# Fitting a minibinder to an archaeal nucleotidyltransferase domain

The binder covers a patch of an archaeal nucleotidyltransferase domain protein where strands, loops and helices meet. This surface mixes nonpolar side chains with acidic, basic and neutral polar ones. The binder has 94 residues and faces it mostly with its first two helices.

Target sequence: MALKNFGLNDNDLETIIAILRKYPQIEQALIFGSRAKGNFKPGSDVDIVIKGNVEDIITDISFSLNEDSLLPYKFDVLDYSSISNENLIEHINRVGIVFYERKGDNQ

Starting binder: SNKKRLELLEKLREIMNENLDEMVDKAGKEFAIFMNAVNGMIKDYEENGGEVSEEAYKDFLKELKKSFKDLKDKGKDMSEVFDKLEKIIEKLEQ

Computed backbone of the complex, before any changes:
Amino acid sequence: MALKNFGLNDNDLETIIAILRKYPQIEQALIFGSRAKGNFKPGSDVDIVIKGNVEDIITDISFSLNEDSLLPYKFDVLDYSSISNENLIEHINRVGIVFYERKGDNQ
Amino acid sequence: SNKKRLELLEKLREIMNENLDEMVDKAGKEFAIFMNAVNGMIKDYEENGGEVSEEAYKDFLKELKKSFKDLKDKGKDMSEVFDKLEKIIEKLEQ
Repeated sequence: MALKNFGLNDNDLETIIAILRKYPQIEQALIFGSRAKGNFKPGSDVDIVIKGNVEDIITDISFSLNEDSLLPYKFDVLDYSSISNENLIEHINRVGIVFYERKGDNQ
Repeated sequence: SNKKRLELLEKLREIMNENLDEMVDKAGKEFAIFMNAVNGMIKDYEENGGEVSEEAYKDFLKELKKSFKDLKDKGKDMSEVFDKLEKIIEKLEQ
């Protein structure tokens, strides 16, 4: 249960998901780092990696989470496609937990 | 020399990869940015027959040092690892 919520309350996780849902370019969002591993501290950043065609909007996503949301967390938002380090990619694939996935588009 | 520079870059990459779990826990975004710079320069050497212009190299060093500072600021507890990395970066400047 704690790993399922990543140390976030349920309302905050739902708020994060609602924000991400506004960006149709996002295909998946994963938590990685200490919150995915369960070794986080109360002040730990929320490390999010985003899969999708998001190069042009990653800064907007970060701003929405960090500045507009009134959430009490600091978000580090990373574009999966920008990662060149193969060991980091493998780390994310191994420990990253999908918490948002875009449903198929009916339109 | 270009060969020596490439060897030092590969050593940076090795040390960063050896410490990946702890660095990512503390500074995942900064780790990614630093490694993008290192891997980009290694790729430039590989694609250009082991040669990179001095102008491109100097621009790379500026980027590398900035990203290193950001990483170090978030990873304070890893002082021994950062001392090793800093020595290699100093050699890259030579």

Nothing here is measured in a lab: the structures and the outcomes are all computed. Each trial changes the binder and is compared with the reference, meaning the best design so far, which at first is the starting sequence.

## Trial 1: D21Y and F31S

If we introduce D21Y and F31S, the prediction is much looser binding. In the reference, Asp21 on helix 1 hydrogen-bonds to target His91, and Phe31 on helix 2 rests against target Leu88. The variant has no reliable placement on the target. Swapping a small acid for a bulky ring could be responsible, as could removing nonpolar cover from Leu88. Neither change is kept.

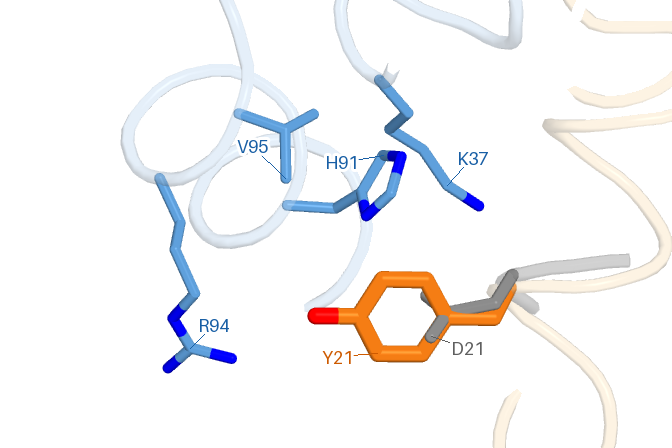
D21Y beside target Lys37, His91, Arg94 and Val95, with the old side chain in gray, the new one in orange and target residues in blue. Dashes in these pictures mark polar contacts in a single prediction; only those that persist from model to model count as bonds in the text.

## Trial 2: D25H and K74D

If D25H and K74D are introduced, the computed verdict is severe impairment. Binder Asp25, on helix 1, forms a salt bridge with target Lys37, hydrogen-bonds to target Asn39 and touches target Ser34. Binder Lys74, on helix 3, pairs with target Asp45 and Asp76, despite lying near the target's own Lys74.

The variant's position is uncertain, but losing one acid and placing another near two aspartates plausibly spoils the charge match. Both changes are dropped.

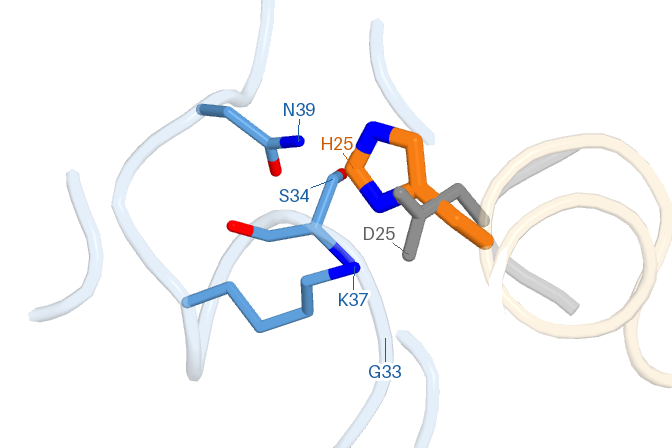
D25H with target Gly33, Ser34, Lys37 and Asn39, the variant overlaid on the earlier design's pose.

## Trial 3: L12F and M35F

Let's talk about L12F and M35F. They are predicted to hurt binding badly. Binder Leu12, on helix 1, has no lasting contact with the target, while Met35, on helix 2, lies against target Asn85. No dependable complex emerges. A rigid ring may fit poorly where flexible methionine sat, or Phe12 may disturb the binder's own packing. The reference stands.

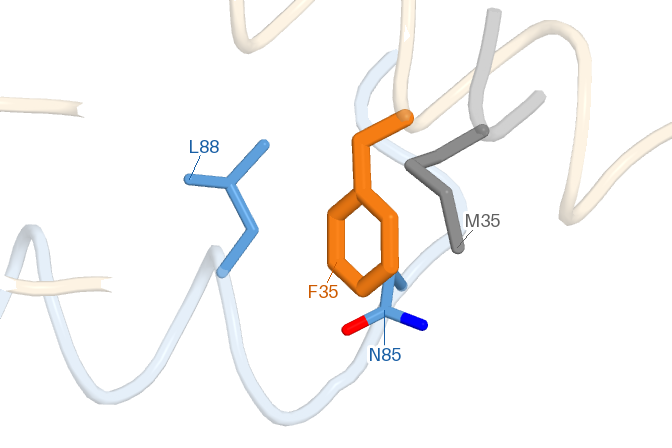
M35F beside target Asn85 and Leu88.

## Trial 4: D21E and K29H

Should D21E and K29H be adopted, the target is expected to be held more tightly. Binder residue 21 trades its hydrogen bond to target His91 for salt bridges with target Lys37 and Arg94. On helix 2, Lys29 touched target Asp76, and His29 also reaches target Leu78.

Glutamate's extra methylene probably brings its charge within reach of the basic residues, though this trial cannot divide the credit. Both changes enter the reference.

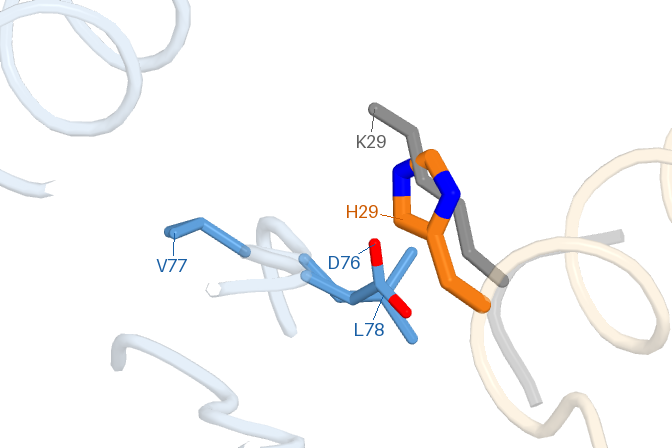
K29H beside target Asp76, Val77 and Leu78.

## Trial 5: F31Y and A32D

If we introduce F31Y and A32D, we expect far looser binding. These helix 2 neighbors cover target leucines, with Phe31 on Leu88 and Ala32 on Leu78. The variant cannot be placed with confidence. Burying a hydroxyl or a carboxylate against leucine costs water contacts and offers no hydrogen bond in return, so either could be at fault. We keep neither.

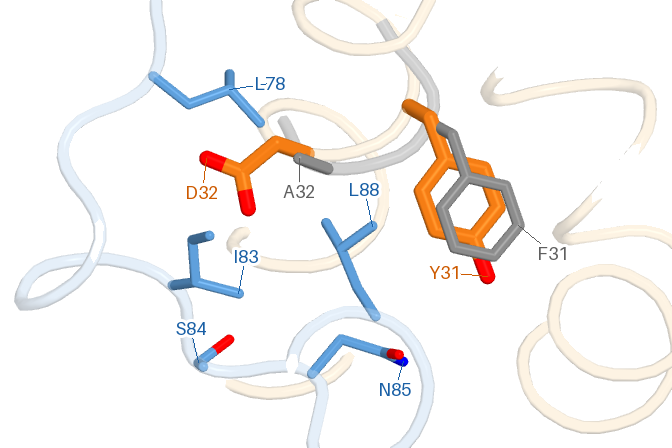
A32D and F31Y with target Leu78, Ile83, Ser84, Asn85 and Leu88.

## Trial 6: E30Q and N39R

If E30Q and N39R are introduced, the predicted verdict is heavy impairment. Binder Glu30, on helix 2, sits near the like charge of target Asp76, and binder Asn39, further along, hydrogen-bonds to target Ser84. Neutralizing Glu30 should ease repulsion, yet the variant finds no convincing pose. Arginine may be too long for the spot by Ser84, but its effect is not isolated. The pair is set aside.

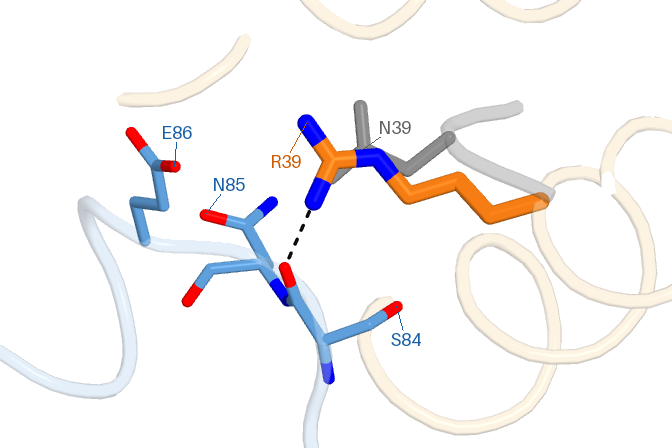
N39R beside target Ser84, Asn85 and Glu86.

## Trial 7: E21K and D25S

Let's talk about E21K and D25S, which are modelled as very harmful to binding. Binder Glu21 and Asp25 both pair with target Lys37, and Glu21 also pairs with target Arg94. The changes remove both acids and point a positive charge toward that basic patch. This likely explains why no trustworthy pose remains. The reference keeps its acids.

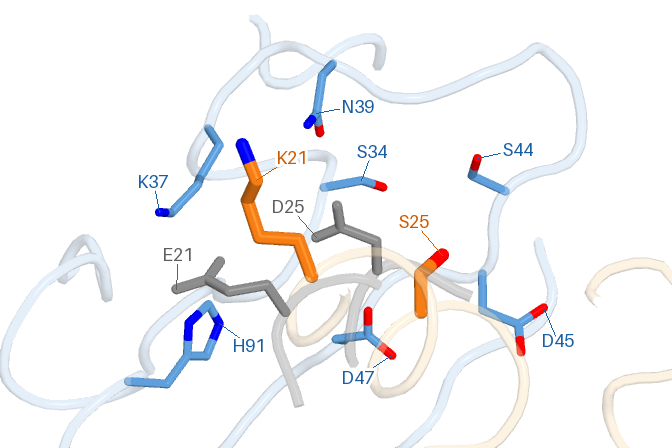
D25S and E21K with target Ser34, Lys37, Asn39, Ser44, Asp45, Asp47 and His91.

## Trial 8: F31S and N39Q

Should F31S and N39Q be adopted, the prediction has the target held far more weakly. Serine is too small to replace binder Phe31 against target Leu88, and glutamine lengthens the side chain that hydrogen-bonded to target Ser84. The complex is again poorly defined. F31S also appeared in trial 1, which makes it a suspect, although it is never tested alone. Both changes are discarded.

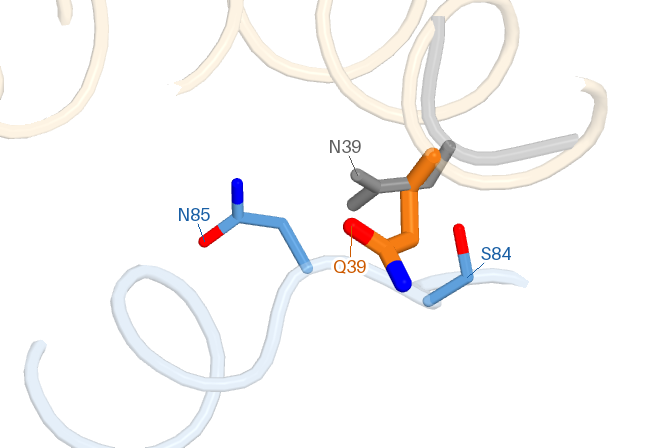
N39Q beside target Ser84 and Asn85.

## Trial 9: N17A and G28D

If we introduce N17A and G28D, the modelled binding becomes much looser. Binder Asn17, on helix 1, hydrogen-bonds to target Asn85 and Asn87, which alanine's side chain cannot do. Binder Gly28, on helix 2, only grazes target Phe32, Asp47 and Leu78. With no credible pose to inspect, we can only infer that the lost bonds, or an acid crowded near Asp47, are to blame. Neither change carries forward.

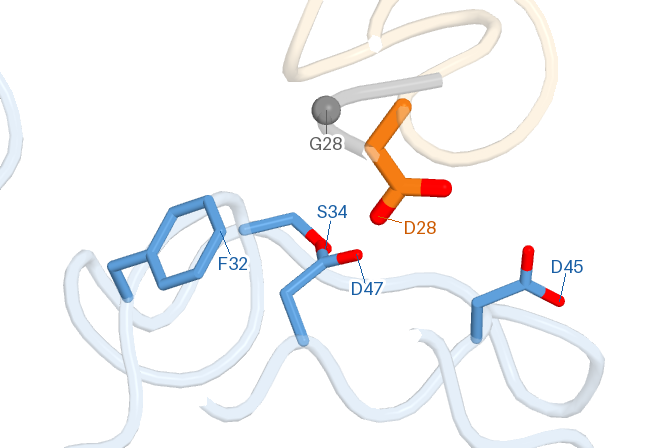
G28D with target Phe32, Ser34, Asp45 and Asp47.

## Trial 10: G28A

If G28A is introduced, the computed verdict is essentially no change. The new methyl group turns glycine's glancing contact into packing against target Phe32, and binder Leu20 gains contact with target Leu88. However, binder Asp25 loses its hydrogen bond to target Asn39, and binder Ala32 leaves target Leu78. The gains and losses seem to cancel, and the reference retains Gly28.

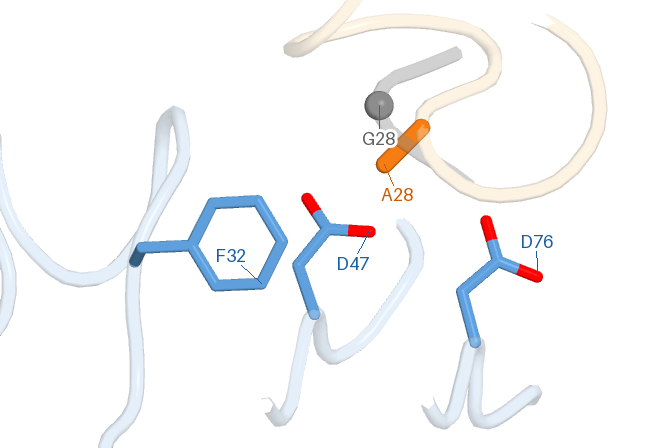
G28A with target Phe32, Asp47 and Asp76.

## Trial 11: V24N

Let's talk about V24N. By itself, it is predicted to damage binding severely. Binder Val24, on helix 1, nestles against target Phe32 and Leu88, and with asparagine there the binder has no well-supported position. The side chains are similar in size, so polarity is the likely problem: these nonpolar partners cannot satisfy an amide. Valine stays.

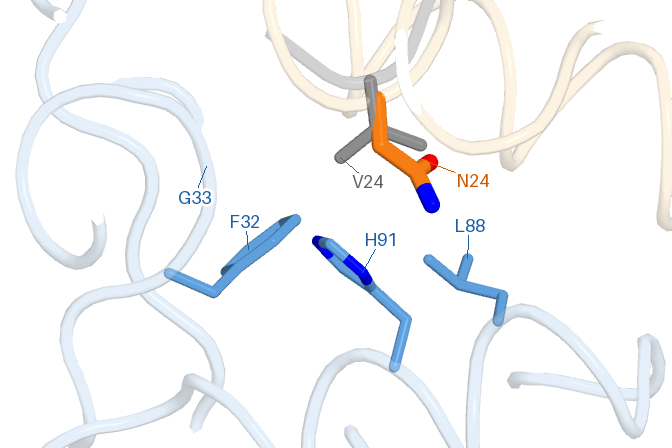
V24N with target Phe32, Gly33, Leu88 and His91, the variant overlaid on the earlier design's pose.

## Trial 12: G28A and H29K

Should G28A and H29K be adopted, we expect the target to be held more tightly. Binder Ala28 now presses against target Phe32 and Asp47, while Lys29 keeps histidine's contacts with target Asp76 and Leu78. Binder Leu20 picks up target Leu88, and binder Asn17 loses its hydrogen bond to target Asn87.

This variant differs from trial 10 only at position 29, so lysine appears preferable to histidine when Ala28 is present, perhaps because its positive charge suits Asp76. Both changes are carried forward.

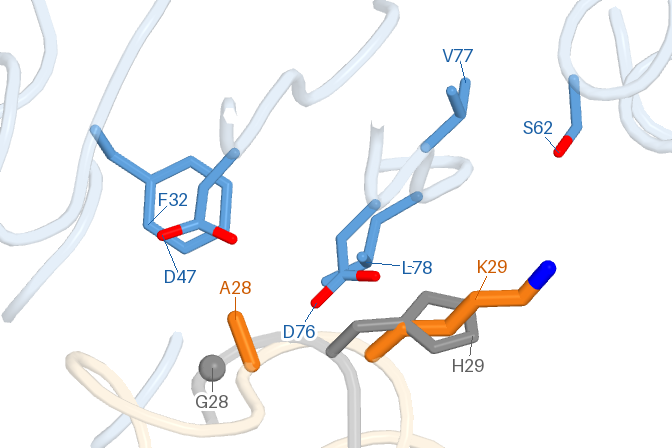
H29K and G28A with target Phe32, Asp47, Ser62, Asp76, Val77 and Leu78.

## Trial 13: N39V

If we introduce N39V, the prediction is much tighter binding. Binder residue 39 gives up its hydrogen bond to target Ser84 and instead packs against both Ser84 and Asn85. Binder Glu21 gains contact with target His91 but loses its salt bridge to target Arg94.

A compact side chain may fit this loop better than a hydrogen-bonding one. That is consistent with the longer arginine and glutamine, though both came with other changes. Val39 joins the reference.

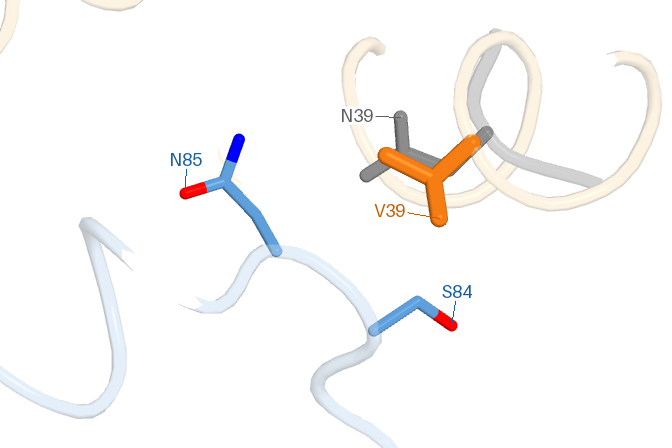
N39V beside target Ser84 and Asn85.

## Trial 14: K29D and E30K

If K29D and E30K are introduced, the expected verdict is impairment. Binder Asp29 still touches target Asp76, now with a like charge, and no longer reaches target Leu78. Binder Lys30 escapes Glu30's repulsion from Asp76 but finds no stable partner.

Elsewhere, binder Glu21 regains target Arg94, binder Asp25 approaches the like charge of target Asp47, and binder Lys74 loses its salt bridge to target Asp45. The charge match looks poorer overall, and the swap is not kept.

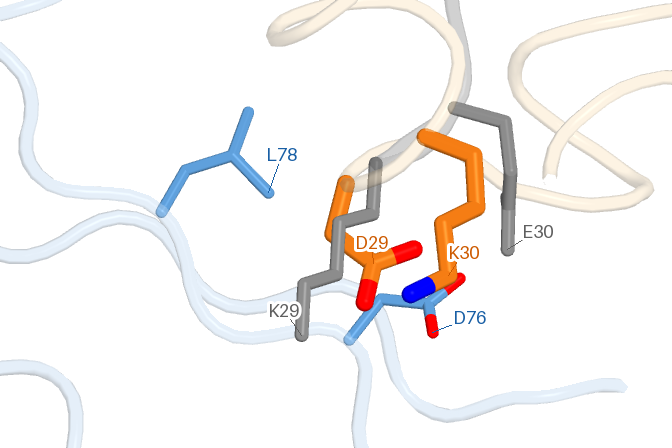
K29D and E30K with target Asp76 and Leu78.

## Trial 15: E21H and V24Y

Let's talk about E21H and V24Y. They are computed to hurt binding greatly. Binder Glu21 pairs with target Lys37 and leans on target His91, while binder Val24 meets target Phe32. The variant yields no reliable pose. Histidine lacks the negative charge, and tyrosine may overfill valine's space, so either could explain it. The reference is unchanged.

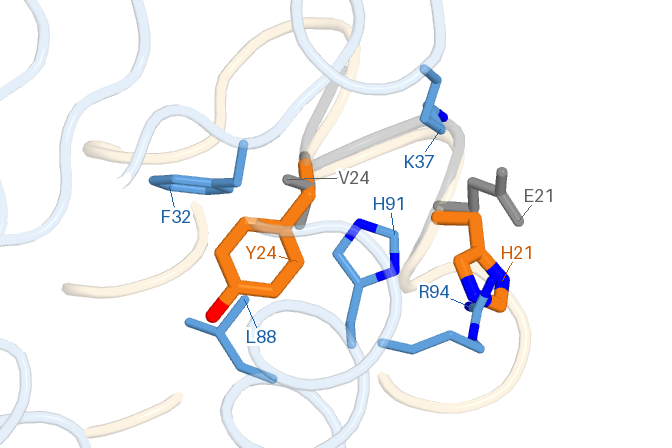
V24Y and E21H with target Phe32, Lys37, Leu88, His91 and Arg94, the variant overlaid on the earlier design's pose.

## Trial 16: E21M

Should E21M be adopted, the target is predicted to be held much more weakly. Binder Met21 loses the salt bridge to target Lys37 and only brushes target His91 and Arg94. Methionine is long and flexible like glutamate, but uncharged, so this lone change suggests that the acid matters here. Glu21 stays.

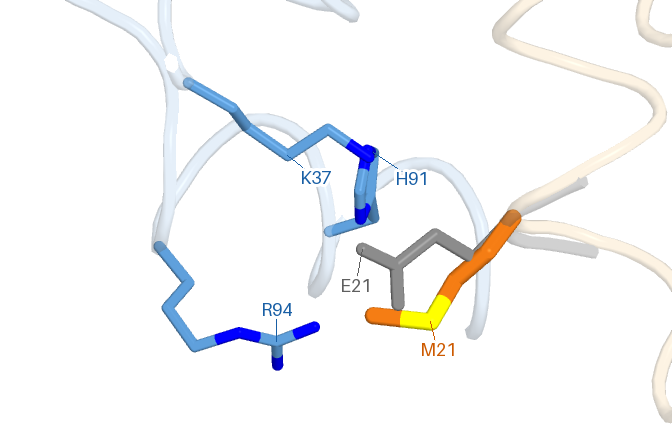
E21M with target Lys37, His91 and Arg94.

## Trial 17: E21R and K29F

If we introduce E21R and K29F, we see far looser predicted binding. Binder Arg21 loses the bridge to target Lys37 and faces the like charge of target Arg94. Binder Phe29 adds target Val77 to its contacts with Asp76 and Leu78, but carries no positive charge.

Binder Val24 moves from target Phe32 to His91, binder Leu20 leaves target Leu88, and binder Glu30 nears the like charge of target Asp45. The charge reversal at 21 fits the earlier pattern, though Phe29 may contribute. Neither is kept.

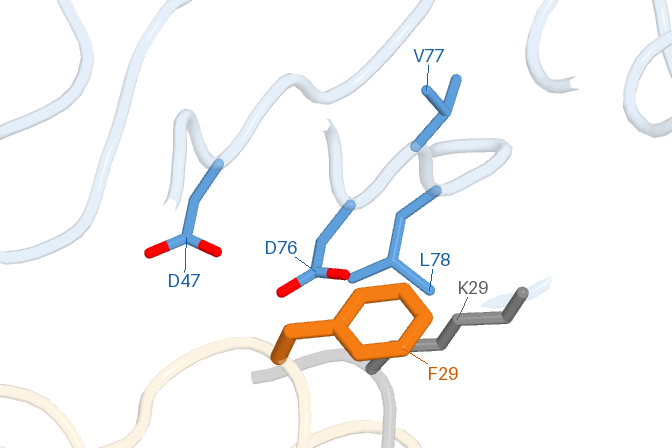
K29F with target Asp47, Asp76, Val77 and Leu78.

## What the predictions favor on this target

The best design comes from trial 13 and differs from the start by D21E, G28A and N39V. Its modelled interface is confident, and its predicted binding is far better than the start's.

Final binder: SNKKRLELLEKLREIMNENLEEMVDKAAKEFAIFMNAVVGMIKDYEENGGEVSEEAYKDFLKELKKSFKDLKDKGKDMSEVFDKLEKIIEKLEQ

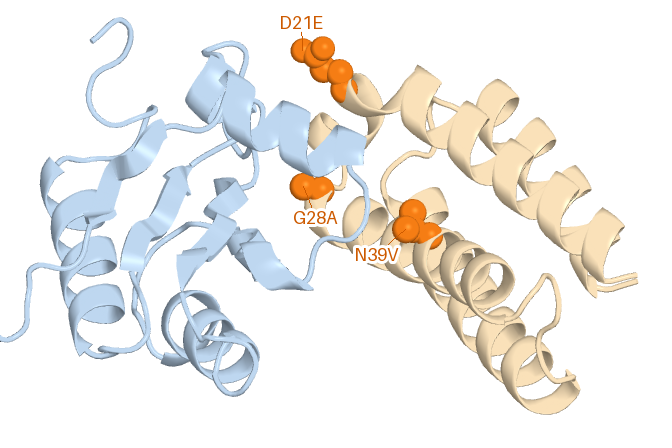
The final complex, with the target in pale blue, the binder in pale orange and side chains that differ from the start as orange spheres.

The predictions favor a close nonpolar fit over target Phe32, Leu78 and Leu88, supplied by binder Leu20, Val24, Ala28, Phe31 and Ala32. The clearest evidence is at position 24, where a polar replacement alone is very costly.

They also favor matching charges: binder Glu21 and Asp25 toward target Lys37, Lys29 near target Asp76, and binder Lys74 toward target Asp45. Along the target's stretch from Ser82 to Asn87, binder Asn17 and Asn36 provide hydrogen bonds, while Met35 and the compact Val39 provide packing. Asn36 is never varied, so its importance is untested.

On this evidence, avoid losing the acid at binder position 21 or adding polarity at 24. With less certainty, since these changes came in pairs, also avoid acids at 28, 29, 32 and 74, replacements for Asp25 or Phe31, and long side chains at 39.